Nanobody design against a Saccharibacillus SnoaL-like protein

The target is a SnoaL-like domain-containing protein from Saccharibacillus.

Target sequence: MEKHDHIPAAERKKNMTESRFETAEELAQRQLDCYNAHDLEGFLDVYAEDAKLYVLPGGTLIAEGREQMRERYRTRFELDKVQAKLVNRMVLGSRVIDHEHVTRAGSDAVTQAAAIYDTHSGRITAAWFVSE

Starting nanobody, with each chain numbered sequentially: EVQLQASGGGLVQPGGSLRLSCAASGIIFSEFSMSWYRQAPGKQREVVATIRDDGITLYQDSVEGRFTISRDMAKNTVYLQMNSLKPEDTAVYFCNAQSFRSPGLFYWGQGTQVTVSS

In silico complex, binder last:
Amino acid sequence: MEKHDHIPAAERKKNMTESRFETAEELAQRQLDCYNAHDLEGFLDVYAEDAKLYVLPGGTLIAEGREQMRERYRTRFELDKVQAKLVNRMVLGSRVIDHEHVTRAGSDAVTQAAAIYDTHSGRITAAWFVSE
Amino acid sequence: EVQLQASGGGLVQPGGSLRLSCAASGIIFSEFSMSWYRQAPGKQREVVATIRDDGITLYQDSVEGRFTISRDMAKNTVYLQMNSLKPEDTAVYFCNAQSFRSPGLFYWGQGTQVTVSS
């Protein structure tokens, strides 16, 4: 009974495939954790390479792809030292809506924001932002 | 229409000084953070200094004490005074305007070359 290389194909496939895709909630949480850690490359890794970011209500596209996102978030992470406190989260299948309180170093001011994340195949593919 | 125009670059010897200027139109400084970025050949662009919409100034560690960011609200111009320049400061320098509260408002200026060489 010592055939160490005879793992059933279904068990091997199950083990490998079950660990491959994060859920929308897991992705939203991982990008928030990276945001608060100021981990720019970890933050970008949560997003699809061609992810699109928009602002509401007008729906203006503000970044397309990781390179444009890197440019937008560099000052936020490296100098502003932003923090986002999650106030409420709604999970809608492959979509998440987060209500956050955002602060910056050297200021007591709080900015309220909401973010809507669409996910596909283990990545955030689009996001929409609202702020007060 | 928003325009940011950076100028004041040049060639200097190590230990020298330069002052960069970024003239802005189409924005109100009290609503924007103004930053200086730099990009050396083969490297990613990095932020070196910010004067925030609330007036607070922040610096990358490697330039703190040598560089000073300031603004003239009447002239709608941001400055970067660069003292004690080192060869490592050689880069194209860019000014940037962004709103913390309105993320769709994000603008780049044209670059100006700074070269620190013997």

All structures and outcomes here are computed rather than measured, and real binding may differ.

The first variant, R52N+D54E+L105D, is worth a look, because it is predicted to improve binding. In the binder's CDR2, R52 forms a salt bridge with target D80 and a hydrogen bond to the target A105 backbone, but lies against the like-charged target R104. Neutral N52 gives these up and rests on target L79. Binder position 54 only grazes the target before and after, and position 105 makes no lasting contact. Relief of charge repulsion may help, though no swap is tested alone. All three enter the working design, the best so far and the basis for the next variant.

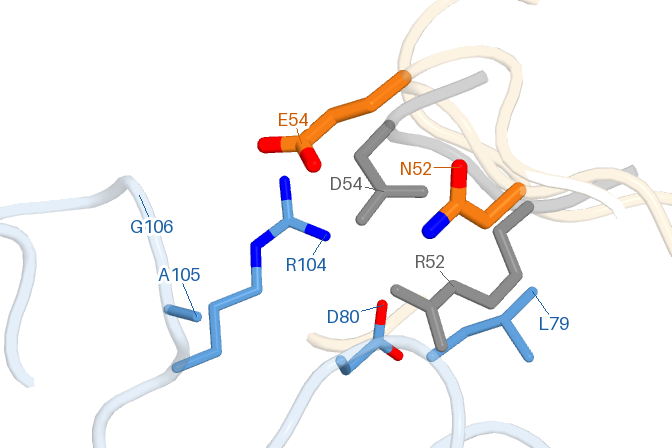
R52N+D54E near target L79, D80, R104, A105 and G106, with the old binder overlaid on the new pose, old side chains gray, new ones orange and target residues blue. Only one of the repeated predictions is pictured each time, with dashes for its possible hydrogen bonds; the discussion ignores those that don't recur across predictions.

Relative to the working design, Q98Y makes the predicted interaction stronger. In CDR3, Q98 only brushes target R72 and T75, whereas Y98 lies against target T75 and D80 and hydrogen bonds to D80. The ring plausibly fills space along the target helix while presenting its hydroxyl to the carboxylate. Binder T50 and N52 also gain packing, and binder Q44 gains a hydrogen bond to target R74. The swap is kept.

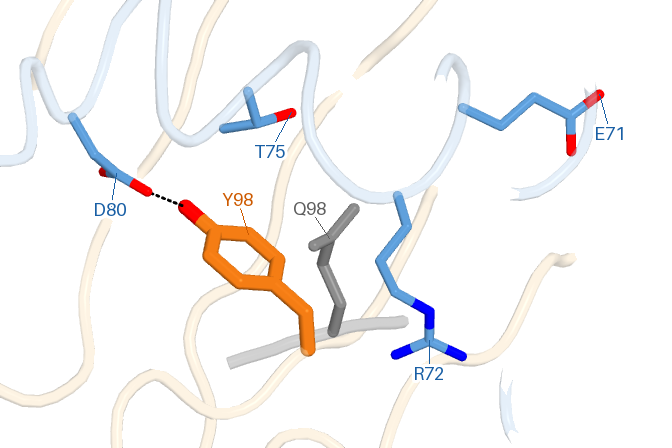
Q98Y beside target E71, R72, T75 and D80.

Against the target, I56V makes for a much worse predicted binder. I56 in CDR2 covers target loop residues G106 and S107, while the shorter valine scarcely reaches G106. In the binder framework, Y37 loses its hydrogen bond to the target E71 backbone, and Q44 its bond to target R74. So large a cost for one methylene may reflect how the surrounding loop sits. I56 stays.

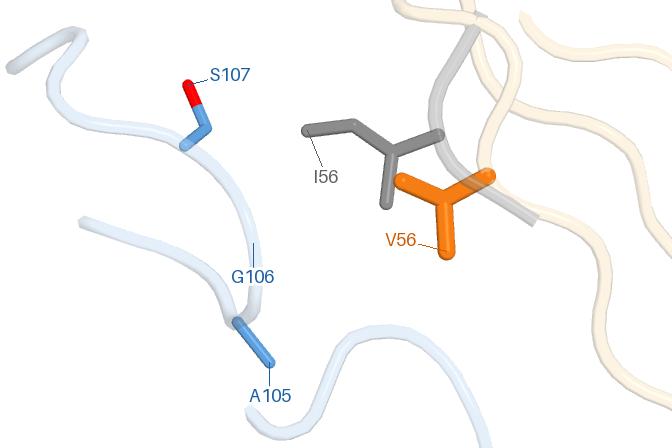
I56V beside target A105, G106 and S107.

G104V deserves a look, because it is expected to impair binding severely. This CDR3 glycine skims target V55 and I62. Valine presses against both and target T60, but binder Y98 loses its packing with target D80, and binder F100 with target T111. The loop may need glycine's small size or backbone freedom to seat those aromatics. The swap is dropped.

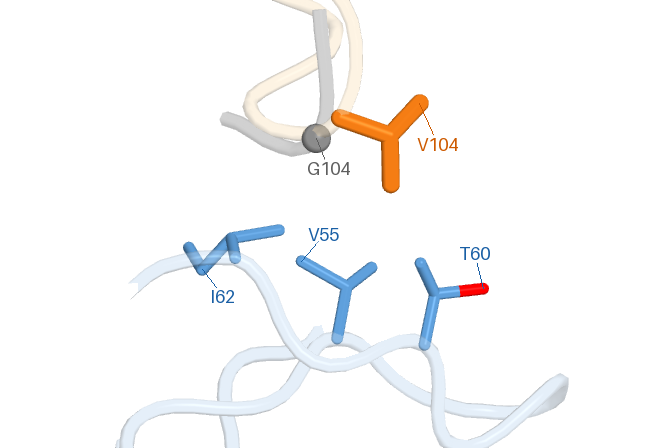
G104V beside target V55, T60 and I62.

Relative to the working design, S35T+D53T makes the modelled interaction far weaker. Binder position 35 in CDR1 remains marginal to target T75. In CDR2, T53 replaces the D53 salt bridge to target R104 with a hydrogen bond, and binder Y37, Q44 and R45 lose hydrogen bonds to the target helix. Losing the charge pair is a plausible cause, but the swaps are not separated. Neither is kept.

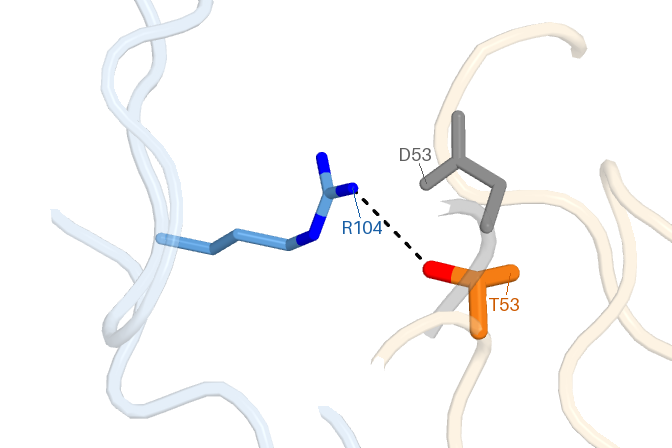
D53T beside target R104.

E54D makes for a much poorer predicted binder. In the working design, binder E54 now forms a salt bridge with target R104 and a hydrogen bond to target S107. Aspartate keeps only the bridge, while binder Q44 and R45 switch from target R74 to target E67 and E71. Since charge is unchanged, glutamate's extra reach appears to matter, and E54 stays.

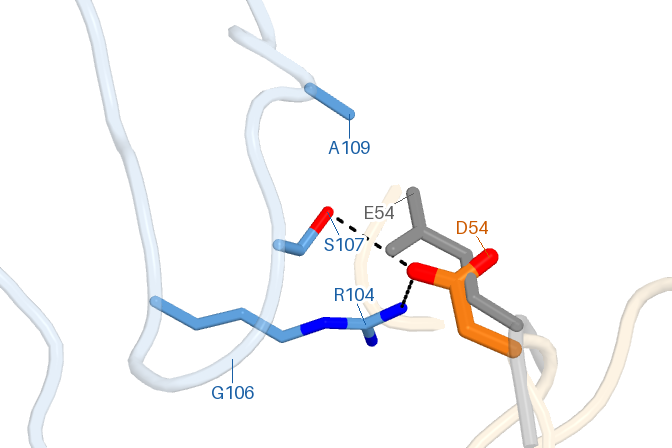
E54D beside target R104, G106, S107 and A109.

L58F+S102R is of interest because it sharply impairs predicted binding. Phenylalanine at binder position 58 leans on target L79 as leucine does, and position 102 hardly meets target S131 with either side chain. Binder V47 loses contact with target T75 and E78, although binder R45 gains a salt bridge to target E71. The added bulk finds no new partner, and the contacts do not say which swap is responsible. Both are dropped.

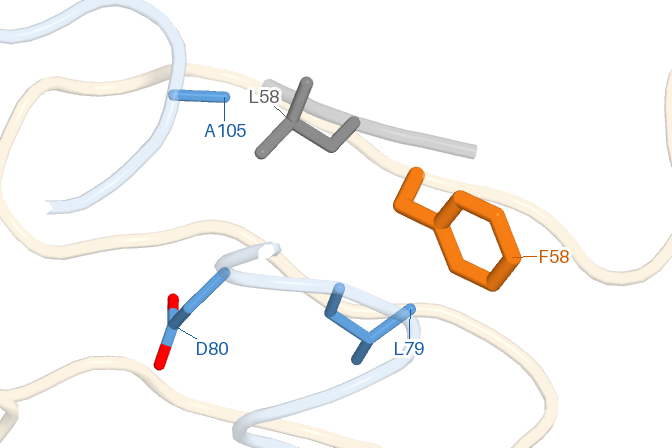
L58F beside target L79, D80 and A105.

Relative to the working design, Y59H makes the predicted interaction neither clearly stronger nor weaker. Either ring sits at the edge of the interface, just grazing target L79. The bond from binder Q44 to target R74 disappears here too, so its loss alone is unlikely to explain the large setbacks. Y59 stays.

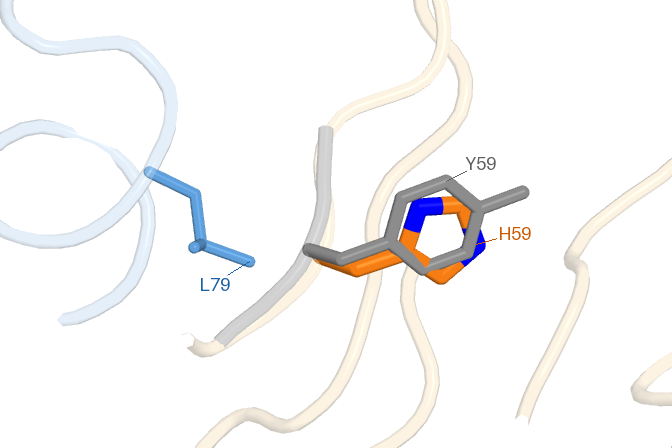
Y59H beside target L79.

Against the target, S33D makes for a worse predicted binder. The CDR1 serine is barely within reach of target R104. Aspartate forms a salt bridge there, but also approaches the negative target D80, which loses its packing with binder Y98. Repulsion probably outweighs the new pairing, and the swap is dropped.

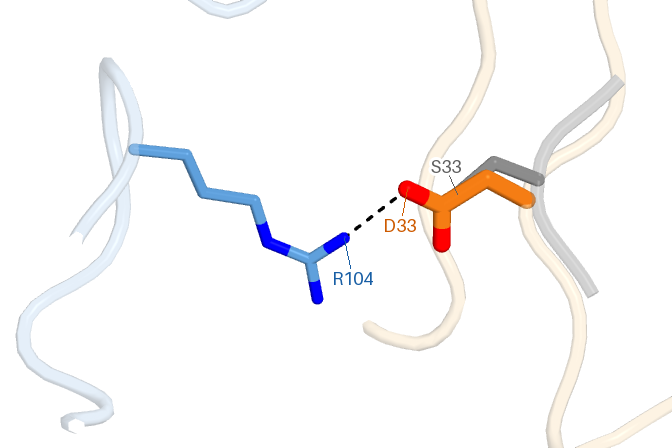
S33D beside target R104.

G104W merits attention, because it is predicted to impair binding greatly. Where the binder's glycine makes only glancing contact, tryptophan spreads over target V55, I62 and F129. The binder shifts, however, and its Y37 and Q44 lose their hydrogen bonds to the helix. As with valine, covering this hydrophobic patch seems to unseat other contacts. Glycine stays.

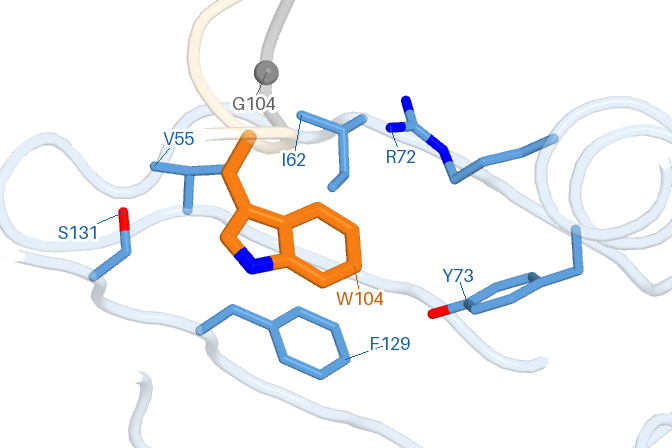
G104W beside target V55, I62, R72, Y73, F129 and S131.

Relative to the working design, Y98R makes the computed interaction much weaker. Arginine still lies along target T75, and trades tyrosine's packing and hydrogen bond at target D80 for a salt bridge. Binder Y37, Q44 and R45 lose hydrogen bonds. A rigid ring apparently serves this site better than a flexible opposite charge, so Y98 stays.

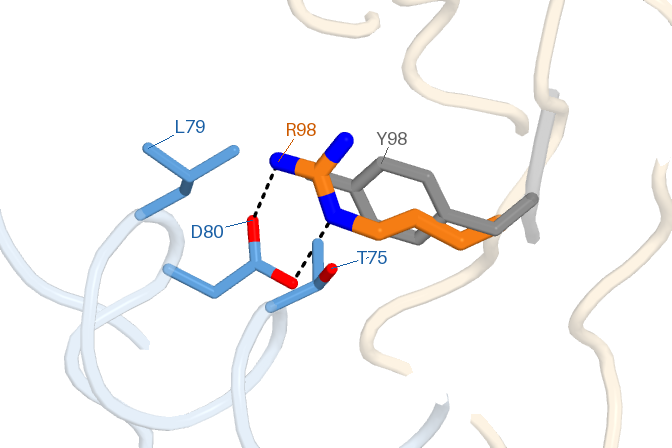
Y98R beside target T75, L79 and D80.

T57P+R101T+G104A makes for a far worse binder in the prediction. Binder position 57 has no stable target contact either way. Binder R101 makes a backbone hydrogen bond to target S131, whereas T101 merely brushes target T111, and binder A104 only skims target V55. The lost bond or the lost glycine could be responsible, but the effects cannot be separated. None is carried forward.

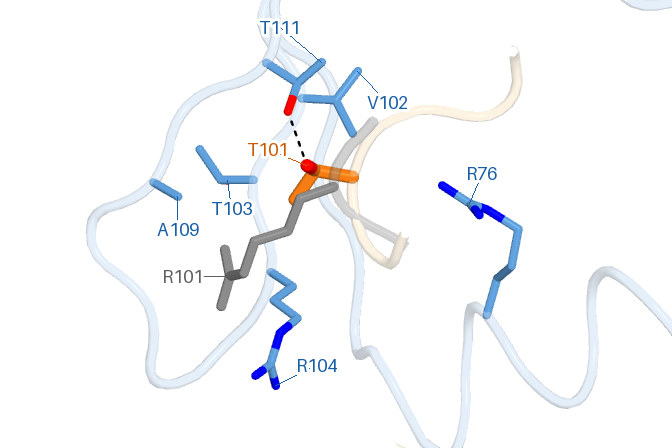
R101T near target R76, V102, T103, R104, A109 and T111, with the old binder overlaid on the new pose.

D53A+F100G+F106Y is instructive, because it is expected to impair binding heavily. A53 forfeits the salt bridge to target R104. G100 removes the ring that lies across target V102, T103, R104 and T111, and Y106 keeps contact with target R72 but not E71. Stripping out both a charge pair and a broad packing surface is probably costly, though their shares are unknown. The variant is dropped.

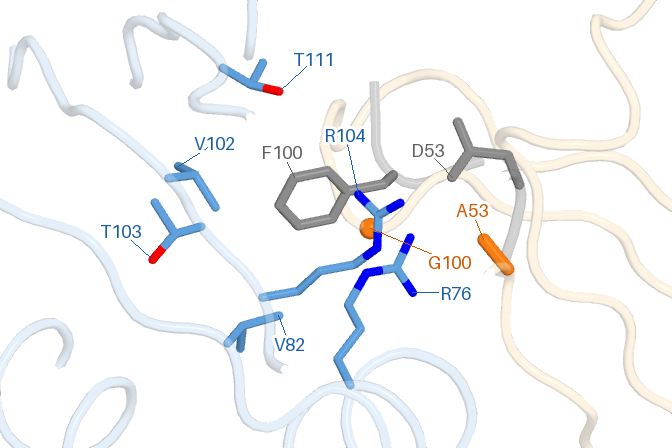
D53A+F100G beside target R76, V82, V102, T103, R104 and T111.

Relative to the working design, F100S+G104I makes the predicted interaction far weaker. Binder S100 touches target D80 and makes a hydrogen bond to target R104 and a backbone one to target R76, while binder I104 settles against target V55. The binder moves, and framework bonds to target R74 and T75 break. Polar contacts may be a poor substitute for the ring, but replacing the glycine could also account for the result. Neither swap is kept.

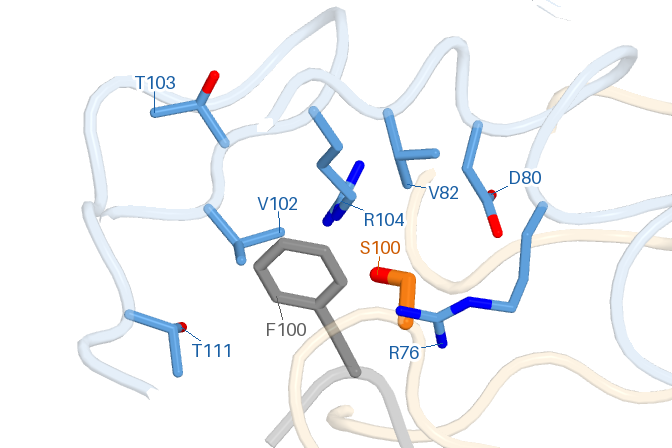
F100S beside target R76, D80, V82, V102, T103, R104 and T111.

Against the target, I56V+T57P makes for a better predicted binder. V56 now sits against target G106, though without isoleucine's contact with target S107, and P57 has no steady partner. Binder N52 gains a hydrogen bond to the target G106 backbone, binder E54 packs against target S107, and binder F100 trades target V102 and T103 for D80. Since I56V alone does much worse in the same background, proline makes the difference alongside valine, perhaps by holding CDR2 in a shape that suits the shorter side chain. Both swaps join the working design.

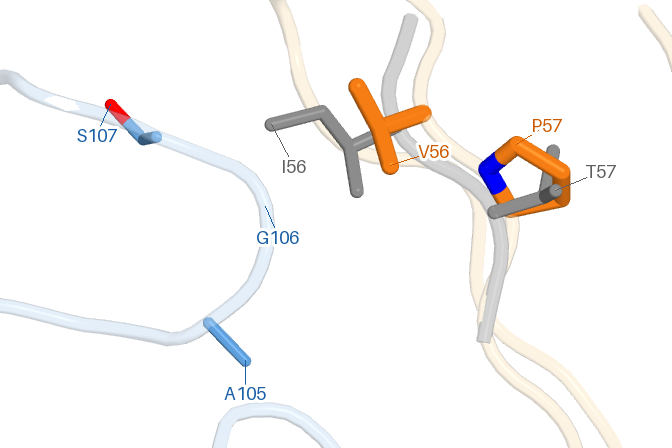
I56V+T57P beside target A105, G106 and S107.

L58Y+S99F+F106S is worth noting, because it greatly impairs predicted binding. Beforehand, binder L58 rests on target L79 and A105, binder S99 grazes target R76, and binder F106 lies against target R72. The variant enlarges the first two side chains and removes the ring from the third. It cannot be placed reliably on the target, so there are no new contacts to explain the loss. It is dropped.

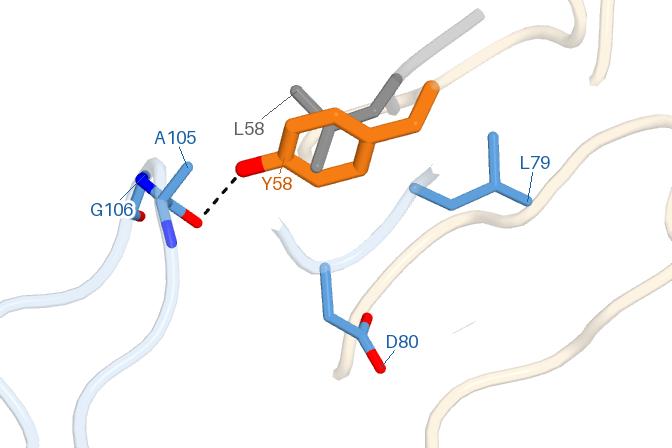
L58Y with target L79, D80, A105 and G106.

Relative to the working design, V56I+Y98W+R101V makes the modelled interaction much weaker. The binder shifts, and its residue 56 meets target L79 instead of G106. W98 keeps target T75 but, lacking tyrosine's hydroxyl, loses target D80. V101 loses the backbone bond to target S131, and binder Y37 releases target T75. Any of the swaps could drive the shift, and none is kept.

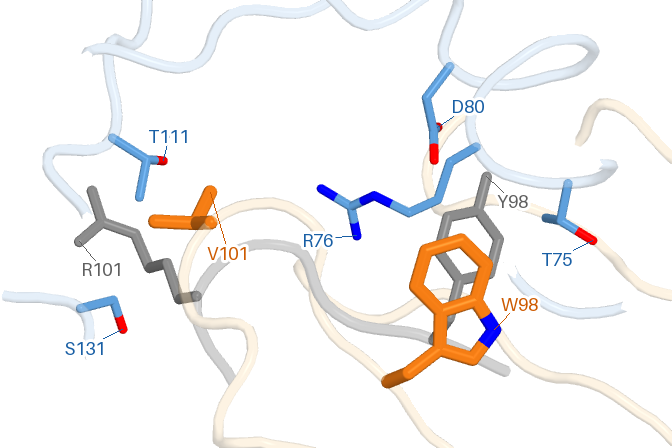
Y98W+R101V beside target T75, R76, D80, T111 and S131.

The best design overall is R52N+D54E+I56V+T57P+Q98Y+L105D. It is predicted to bind far better than the start, with a confidently modelled interface.

Final sequence: EVQLQASGGGLVQPGGSLRLSCAASGIIFSEFSMSWYRQAPGKQREVVATINDEGVPLYQDSVEGRFTISRDMAKNTVYLQMNSLKPEDTAVYFCNAYSFRSPGDFYWGQGTQVTVSS

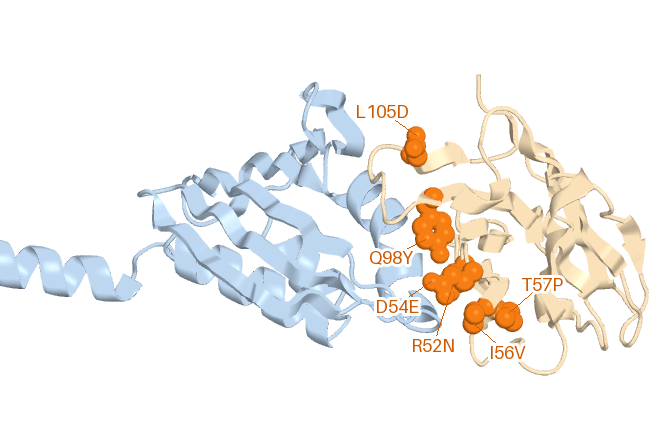
The final complex, with the target pale blue, the binder pale orange and side chains that differ from the start as orange spheres.

The predictions favor a binder that holds both the target helix around R72 to D80 and the target loop from R104 to S107. On the helix, binder Y37, Q44 and R45 supply hydrogen bonds, while binder V47, T50, L58 and F106 supply packing. Binder position 98 does best with tyrosine, which both packs and bonds to target D80. The rest of CDR3 appears to want an aromatic ring at 100, the backbone bonds of R101 and P103, and glycine at 104.

At the target loop, the predictions favor a CDR2 with neutral N52, acidic D53 facing target R104, and the longer acid E54 reaching target S107. Binder V56 is favored only together with P57. They argue against bulk at binder position 104, arginine at 98, a shorter acid at 54, and an acid at 33 near target D80. A new salt bridge or hydrophobic contact is not enough to improve predicted binding when the binder's hold on the helix suffers.